# A minibinder for the helical face of an ArsR-type protein

A phenylalanine, flanked by leucines along one helix, marks this site on an HTH ArsR-type domain-containing protein from the Terrabacteria group. The binder was a helical miniprotein of 94 residues. All structures and binding outcomes described here were computed predictions, not measurements.

Target sequence: MMSKYENYDLAVNEMSEDELSDLADLFKMFSDSTRIKILYDLLEGEKNVGEITKDLGMNQSAISHQLKLLKTSKLIKSRREGKAMIYSLADDHVKTIIATGKEHIEED

Starting binder: MAEEFLKRFSKLSEEEKEEVLERGKRILKSIYREAKEEGDEDLALQTFGFYAVFKAIAESKRDKLLEVLFKAAEESESPAMRRMLKLFLERISS

A model of the two together, with the target as the first chain:
Amino acid sequence: MMSKYENYDLAVNEMSEDELSDLADLFKMFSDSTRIKILYDLLEGEKNVGEITKDLGMNQSAISHQLKLLKTSKLIKSRREGKAMIYSLADDHVKTIIATGKEHIEED
Amino acid sequence: MAEEFLKRFSKLSEEEKEEVLERGKRILKSIYREAKEEGDEDLALQTFGFYAVFKAIAESKRDKLLEVLFKAAEESESPAMRRMLKLFLERISS
Repeated sequence: MMSKYENYDLAVNEMSEDELSDLADLFKMFSDSTRIKILYDLLEGEKNVGEITKDLGMNQSAISHQLKLLKTSKLIKSRREGKAMIYSLADDHVKTIIATGKEHIEED
Repeated sequence: MAEEFLKRFSKLSEEEKEEVLERGKRILKSIYREAKEEGDEDLALQTFGFYAVFKAIAESKRDKLLEVLFKAAEESESPAMRRMLKLFLERISS
């Protein structure tokens, strides 16, 4: 599991100001505990609104609102499957930061 | 209050910076564990958010991003984030 992170760090020394701003934007999304819970839930794989709602035990309208914010901030992505929208973590960088943080914060 | 930590950190050698960042990760894990034990879900979640980004910055050796991170935490609307930051700065300085 340690290798996921290594692909991310080799390009980071040359980050542009836009990429630095993207990291700050990521942190701003963590300032709401509900958004953190949604990101955790999506580590398991892609889900529709109903599945996320059931997992978090919240009102579907409230979850939909938070998903829109996360999508606008490019932390999650969506695709349409029939009448349902399917959500997932936007890319491997987002997955790596969240998954690695989750794995290591409870070590010791 | 983070400004003092960042100024001192910027003057450290690369080896000293690594040591401080490793200690910072341990302090954050301790705050997280304490929050979980006390049932303080907001503090635990906000500490996780800070930790995930702090760890990524530390392991990518992007020290300049620490200023952005700490400023965002100081300005956070979350009382739990601001409390986490206060605890961190107290412990990293002792």

That phenylalanine is the target's Phe27, and binder helices 3, 4 and 5 initially converged on it. Helix 3 also reached the target's Ser33 to Lys37 stretch and its C-terminal helix, where binder helix 2 joined in around Ile105. Each trial mutated the working design, meaning the best binder up to that point.

## The helical contact surface

The first trial, Lys29Arg + Tyr51Phe + Val53Ile, improved predicted affinity and became the working design. Arg29, on helix 2, kept lysine's contact with target Ile105 and added a salt bridge and a backbone hydrogen bond to Glu107. On helix 3, Phe51 retained tyrosine's partners, while Ile53 reached beyond target Phe27 and Phe30 to Leu23 and Leu26. Both the charge pairing and the fuller packing plausibly helped.

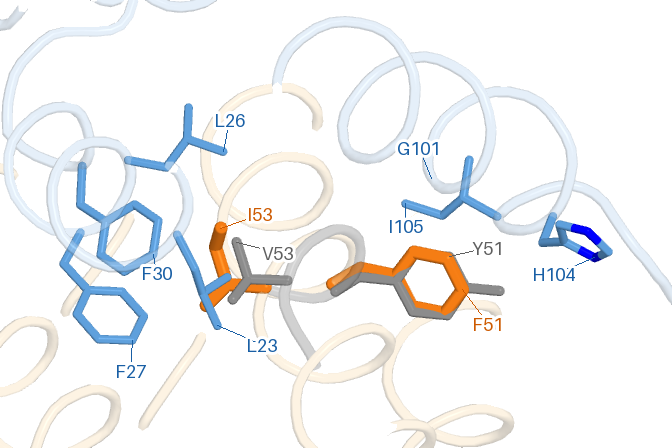
Val53Ile and Tyr51Phe near target Leu23, Phe27, Phe30 and Ile105, with old side chains gray, new ones orange and target residues blue. Each close-up shows one of several predicted models, with close polar atoms joined by dashes; only those that persist from model to model count as bonds in the text.

In the Tyr32Ile + Ala72Val variant, the binder's predicted hold was far weaker. Tyr32 had lain against target Ile105 and Glu106, while Ala72, on helix 4, only grazed Phe27. The model found no reliable placement for the variant, leaving it unclear which β-branched replacement was responsible.

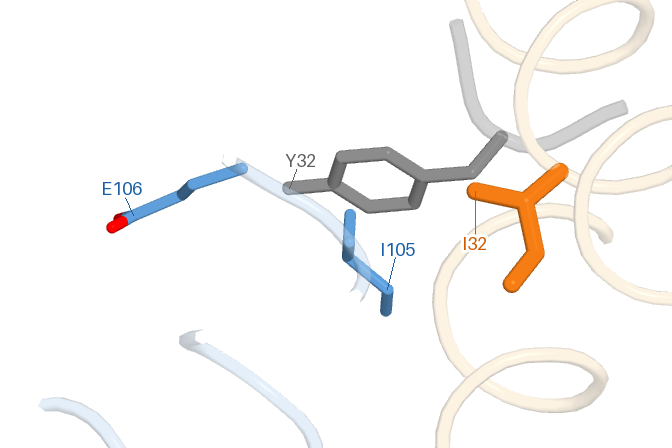
Tyr32Ile beside target Ile105 and Glu106.

Lys55Thr + Ala56Gln appeared beneficial to predicted binding, and both were kept. Thr55 gave up lysine's contact with target His104, but Gln56 reached Ile97, where alanine had merely brushed Met15 and Leu23. Binder Ala52, Ala72 and Ala73 also settled against the target's phenylalanines, so a closer overall fit may have contributed.

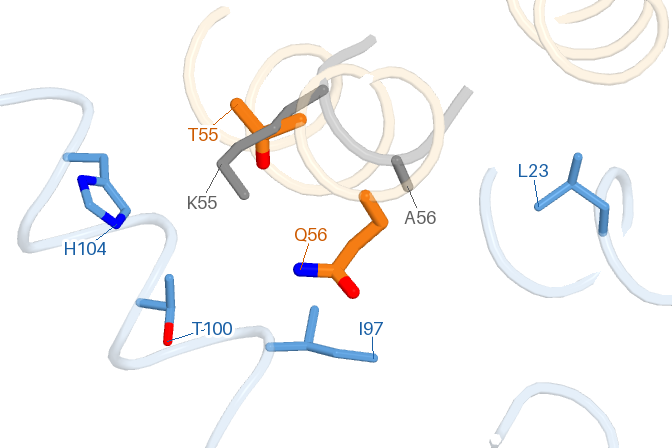
Ala56Gln and Lys55Thr with target Leu23, Ile97, Thr100 and His104.

Arg29Ile + Val68Leu yielded a binder predicted to grip much less firmly than the working design. Isoleucine could not replace the salt bridge to target Glu107, and leucine added bulk where Val68 already fitted against Leu20, Leu23 and Ala24. Either might have mattered, as no dependable complex emerged.

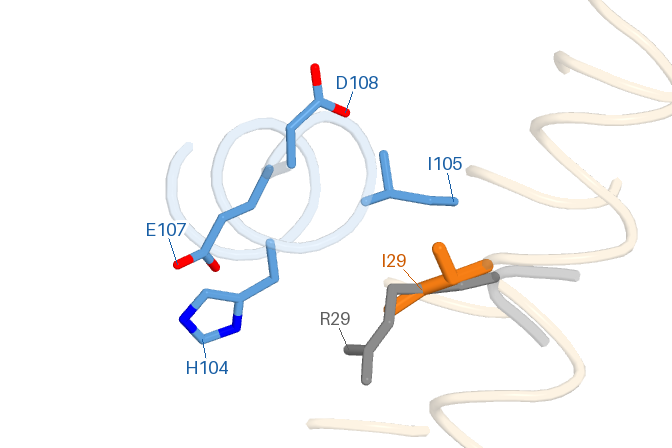
Arg29Ile near target His104, Ile105, Glu107 and Asp108.

## Connecting loops and the target's C-terminal end

With Arg62Asp, the working design was roughly matched in predicted binding, and it stayed in place. This loop arginine had only skimmed target Leu10 and Val12, and aspartate similarly skimmed Met15. So little contact probably explains why reversing the charge was tolerated at this stage.

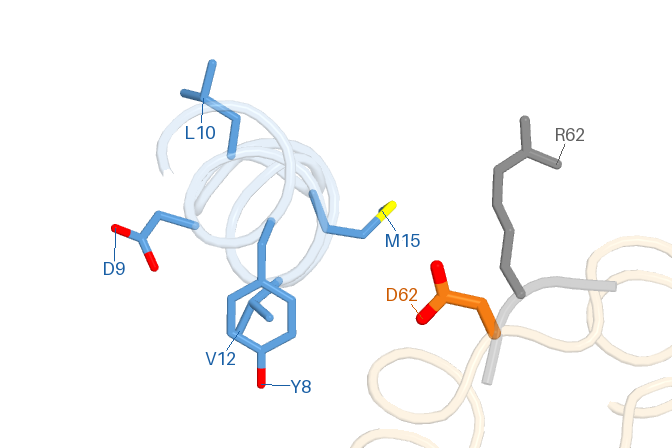
Arg62Asp near target Leu10, Val12 and Met15.

With Phe48Tyr in place, the target was engaged far worse in the prediction, and no convincing pose remained. Phe48, on helix 3, had nestled among target Ile36, Tyr40, Ile98, Gly101, Lys102 and Ile105. The only addition was a hydroxyl, which suggests a snug pocket lacking either the room or a hydrogen-bonding partner for it.

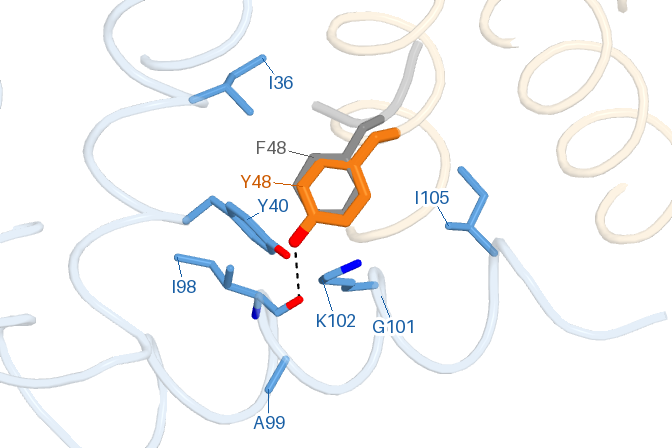
Phe48Tyr among target Ile36, Tyr40, Ile98, Gly101, Lys102 and Ile105.

Predicted affinity for Arg29Lys + Leu45Gln + Val68Ile was severely compromised. Lys29 hydrogen-bonded to the backbone of target His104 but lost the Glu107 salt bridge. Gln45 stayed against target Ser33 and Lys37 while losing leucine's contact with Ile36, and Ile68 no longer met Leu23. Both polar and nonpolar contacts thinned, so no single mutation could be blamed.

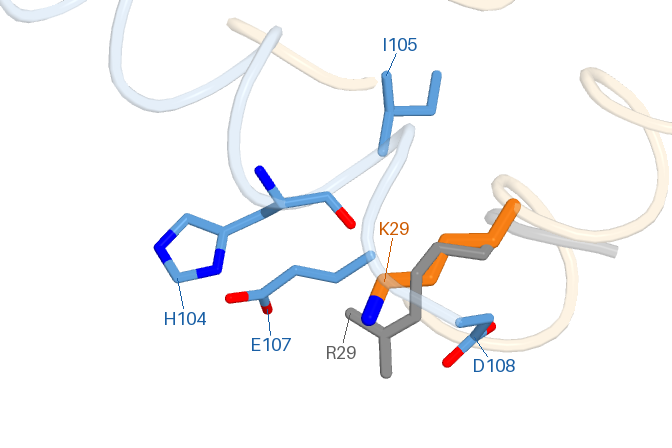
Arg29Lys beside target His104, Ile105 and Glu107.

In the Ser78Asn variant, the modelled hold was stronger, and the mutation was carried forward. Serine, in the loop after helix 4, had hardly reached target Ser31, whereas the longer asparagine hydrogen-bonded to its backbone. Binder Gln46 also regained a hydrogen bond to target Ser33. The amide seemed well suited to this polar edge.

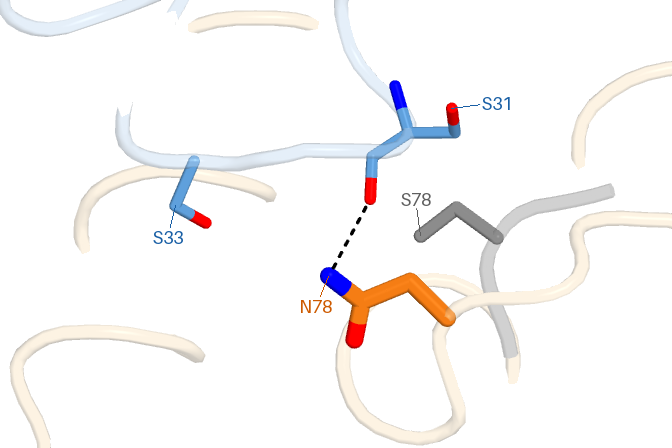
Ser78Asn with target Ser31 and Ser33.

Glu41Trp + Asp42Leu + Gln56Trp appeared highly detrimental to predicted binding. Glu41 had formed a salt bridge with target Lys37, Asp42 a hydrogen bond with Ser33, and Gln56 a contact with Ile97. The hydrophobic replacements could not reproduce those polar bonds and may have crowded the interface, though the variant could not be placed well enough to tell.

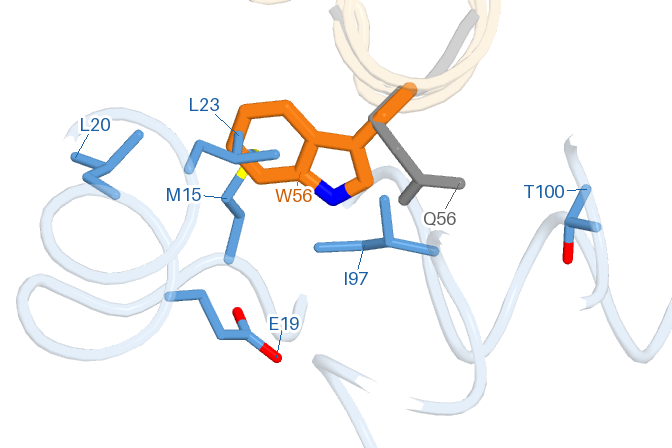
Gln56Trp, laid onto the earlier design's pose, near target Leu20, Leu23, Ile97 and Thr100.

Tyr32Ala + Asn78Tyr gave a binder expected to grip far less firmly, again without a trustworthy pose. Alanine removed the ring that had covered target Ile105 and Glu106, and tyrosine displaced the amide bonded to Ser31. Both variants lacking Tyr32 had now fared badly, but each carried a second mutation.

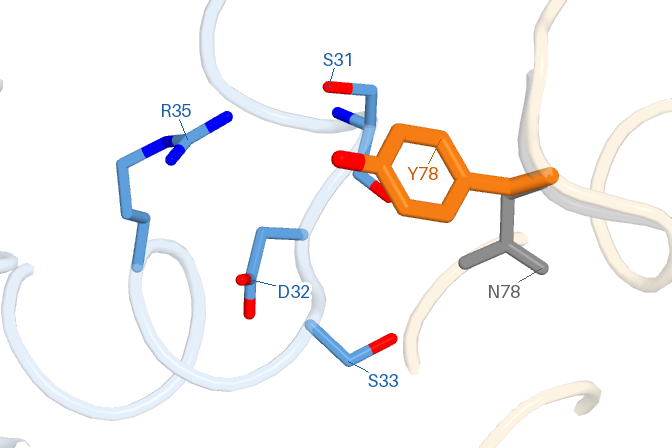
Asn78Tyr, laid onto the earlier design's pose, near target Ser31, Asp32, Ser33 and Arg35.

Against Arg29Tyr, the working design remained the better predicted binder by a wide margin. Tyrosine still touched target Ile105 and found a hydrogen bond to Asp108, but gave up the Glu107 salt bridge and the bond to the His104 backbone. As a lone mutation, it argued that this acidic tail favors arginine's charge and reach over a neutral ring.

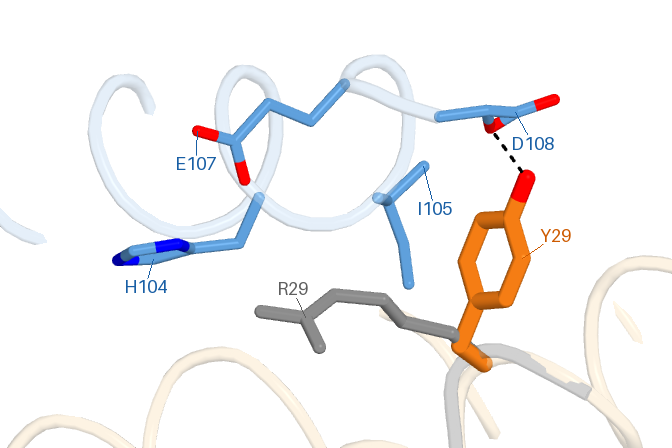
Arg29Tyr with target His104, Ile105, Glu107 and Asp108.

## The Phe27 patch and the aromatic contacts of helix 3

With Thr55His + Ala72Leu in place, the target was predicted to be engaged better, and this became the working design. His55 restored the contact with target His104 that threonine lacked. Leu72 spread across target Leu23, Ala24 and Phe27, where alanine had touched only Phe27. Further along, binder Arg62 gained a salt bridge to target Glu19, and binder Lys64 met Met15.

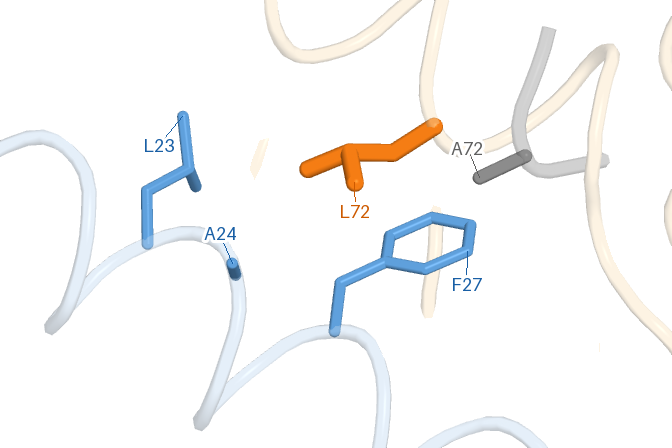
Ala72Leu against target Leu23, Ala24 and Phe27.

Predicted affinity improved with Ser76Asp + Glu77Asp, and both loop mutations were retained. Asp76 kept serine's contact with target Phe27 and took up a hydrogen bond to Ser31, while position 77 lost its own bond to Ser31 and had no lasting partner. That exchange alone hardly explains the gain, but binder Arg33, Ile57 and Met81 also picked up contacts with target Glu107, Leu23 and Ser31, respectively.

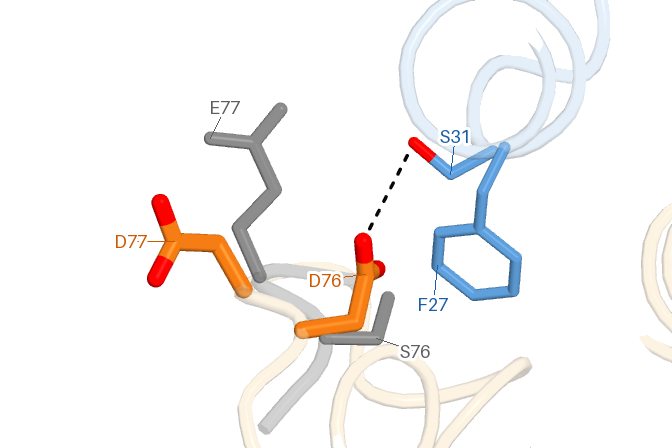
Ser76Asp and Glu77Asp near target Phe27 and Ser31.

In the Phe51Arg + Leu72Met variant, the computed hold was much weaker, with no credible pose. Phe51 had rested on target Gly101, His104 and Ile105, a surface that probably suits a flat ring better than a charged chain. Methionine preserved the hydrophobic character of position 72 but not leucine's branched shape. The two effects could not be separated.

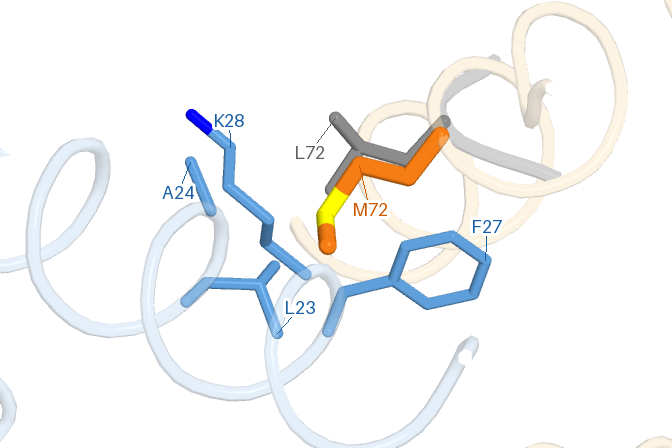
Leu72Met, laid onto the earlier design's pose, near target Leu23, Ala24, Phe27 and Lys28.

Leu72Ala appeared strongly detrimental to predicted binding. Alanine kept the contact with target Phe27 but lost Leu23 and Ala24, and the links from binder Arg62 to Glu19 and from Lys64 to Met15 disappeared too. This reversion isolated the leucine's contribution and suggested that it helps seat helix 4 and the preceding loop.

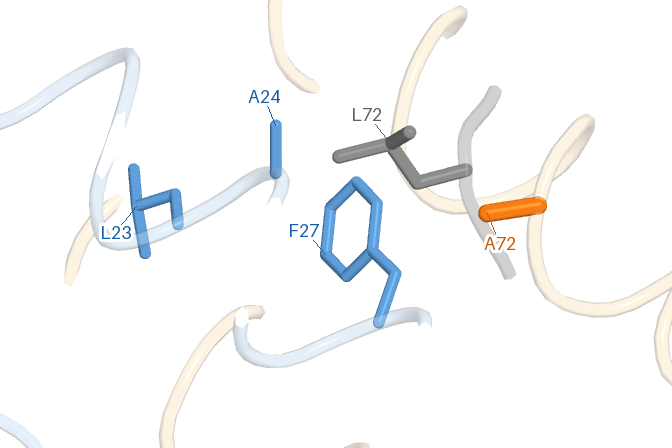
Leu72Ala with target Leu23, Ala24 and Phe27.

Glu41Asp + Leu72His produced a binder with a far weaker predicted grip. The shorter Asp41 no longer reached target Lys37. His72, like alanine, touched only Phe27, and the same links to Glu19 and Met15 were lost. A polar ring was probably a poor match for this greasy patch, although the broken salt bridge may have shared the cost.

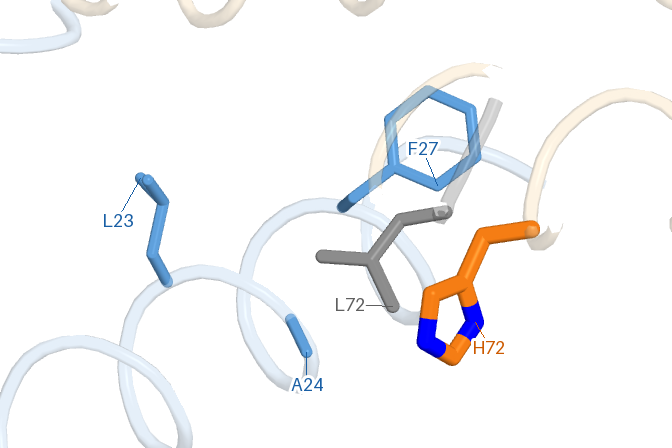
Leu72His against target Leu23, Ala24 and Phe27.

Faced with Phe48Ser + Leu69Met, the working design was still by far the better predicted binder. Ser48 hydrogen-bonded to target Tyr40 but abandoned Ile36, Gly101, Lys102 and Ile105, whereas Met69 met Phe27 much as leucine had. The vacated pocket was the likelier cause. Together with the tyrosine result, this pointed to a close fit for phenylalanine.

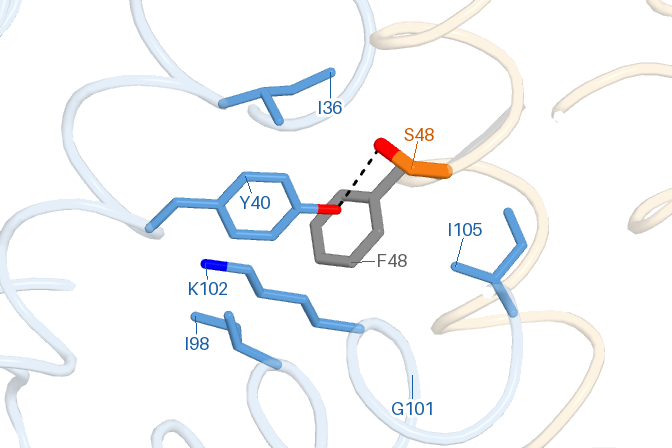
Phe48Ser among target Ile36, Tyr40, Gly101, Lys102 and Ile105.

With Asp76Tyr in place, the modelled binder engaged the target less well. Tyrosine kept a hydrogen bond to target Ser31 but lay against Lys28 instead of Phe27, and the binder shifted. The salt bridge from binder Glu41 to target Lys37 was lost, as were hydrogen bonds from binder Arg33 and Gln46, suggesting that the bulky ring was accommodated at the expense of distant contacts.

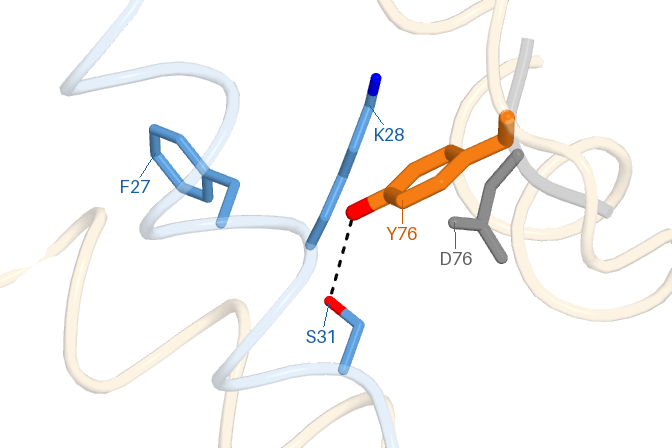
Asp76Tyr near target Phe27, Lys28 and Ser31.

## The interface as a whole

The best design overall was the one reached with Ser76Asp + Glu77Asp. Relative to the start, it carried Lys29Arg + Tyr51Phe + Val53Ile + Lys55His + Ala56Gln + Ala72Leu + Ser76Asp + Glu77Asp + Ser78Asn. It was predicted to bind far better, with a confidently modelled interface.

Final binder: MAEEFLKRFSKLSEEEKEEVLERGKRILRSIYREAKEEGDEDLALQTFGFFAIFHQIAESKRDKLLEVLFKLAEEDDNPAMRRMLKLFLERISS

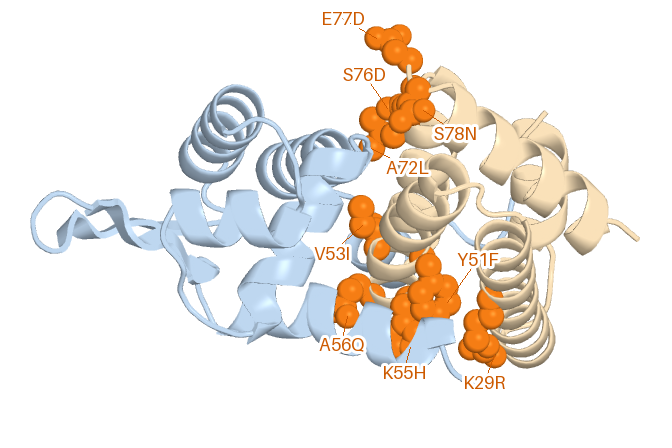
The final complex, with the target pale blue, the binder pale orange and side chains that differ from the start as orange spheres.

The predictions favored a closely fitted hydrophobic center. Binder position 48 called for phenylalanine in the pocket between target Ile36 and the C-terminal helix, and position 72 for leucine across target Leu23, Ala24 and Phe27. Binder Leu45, Phe51, Ile53, Val68 and Tyr32 completed the packing, though they were only ever changed alongside other residues.

At the rim, the predictions favored polar side chains of the right reach: arginine at binder position 29 for target Glu107, and asparagine at 78 and aspartate at 76 for Ser31. Less directly, they supported glutamate at 41 for target Lys37. They argued against adding a hydroxyl to the ring at 48, shrinking or adding polarity to the hydrophobic anchors, and putting bulky aromatics in place of the rim's charged or hydrogen-bonding residues.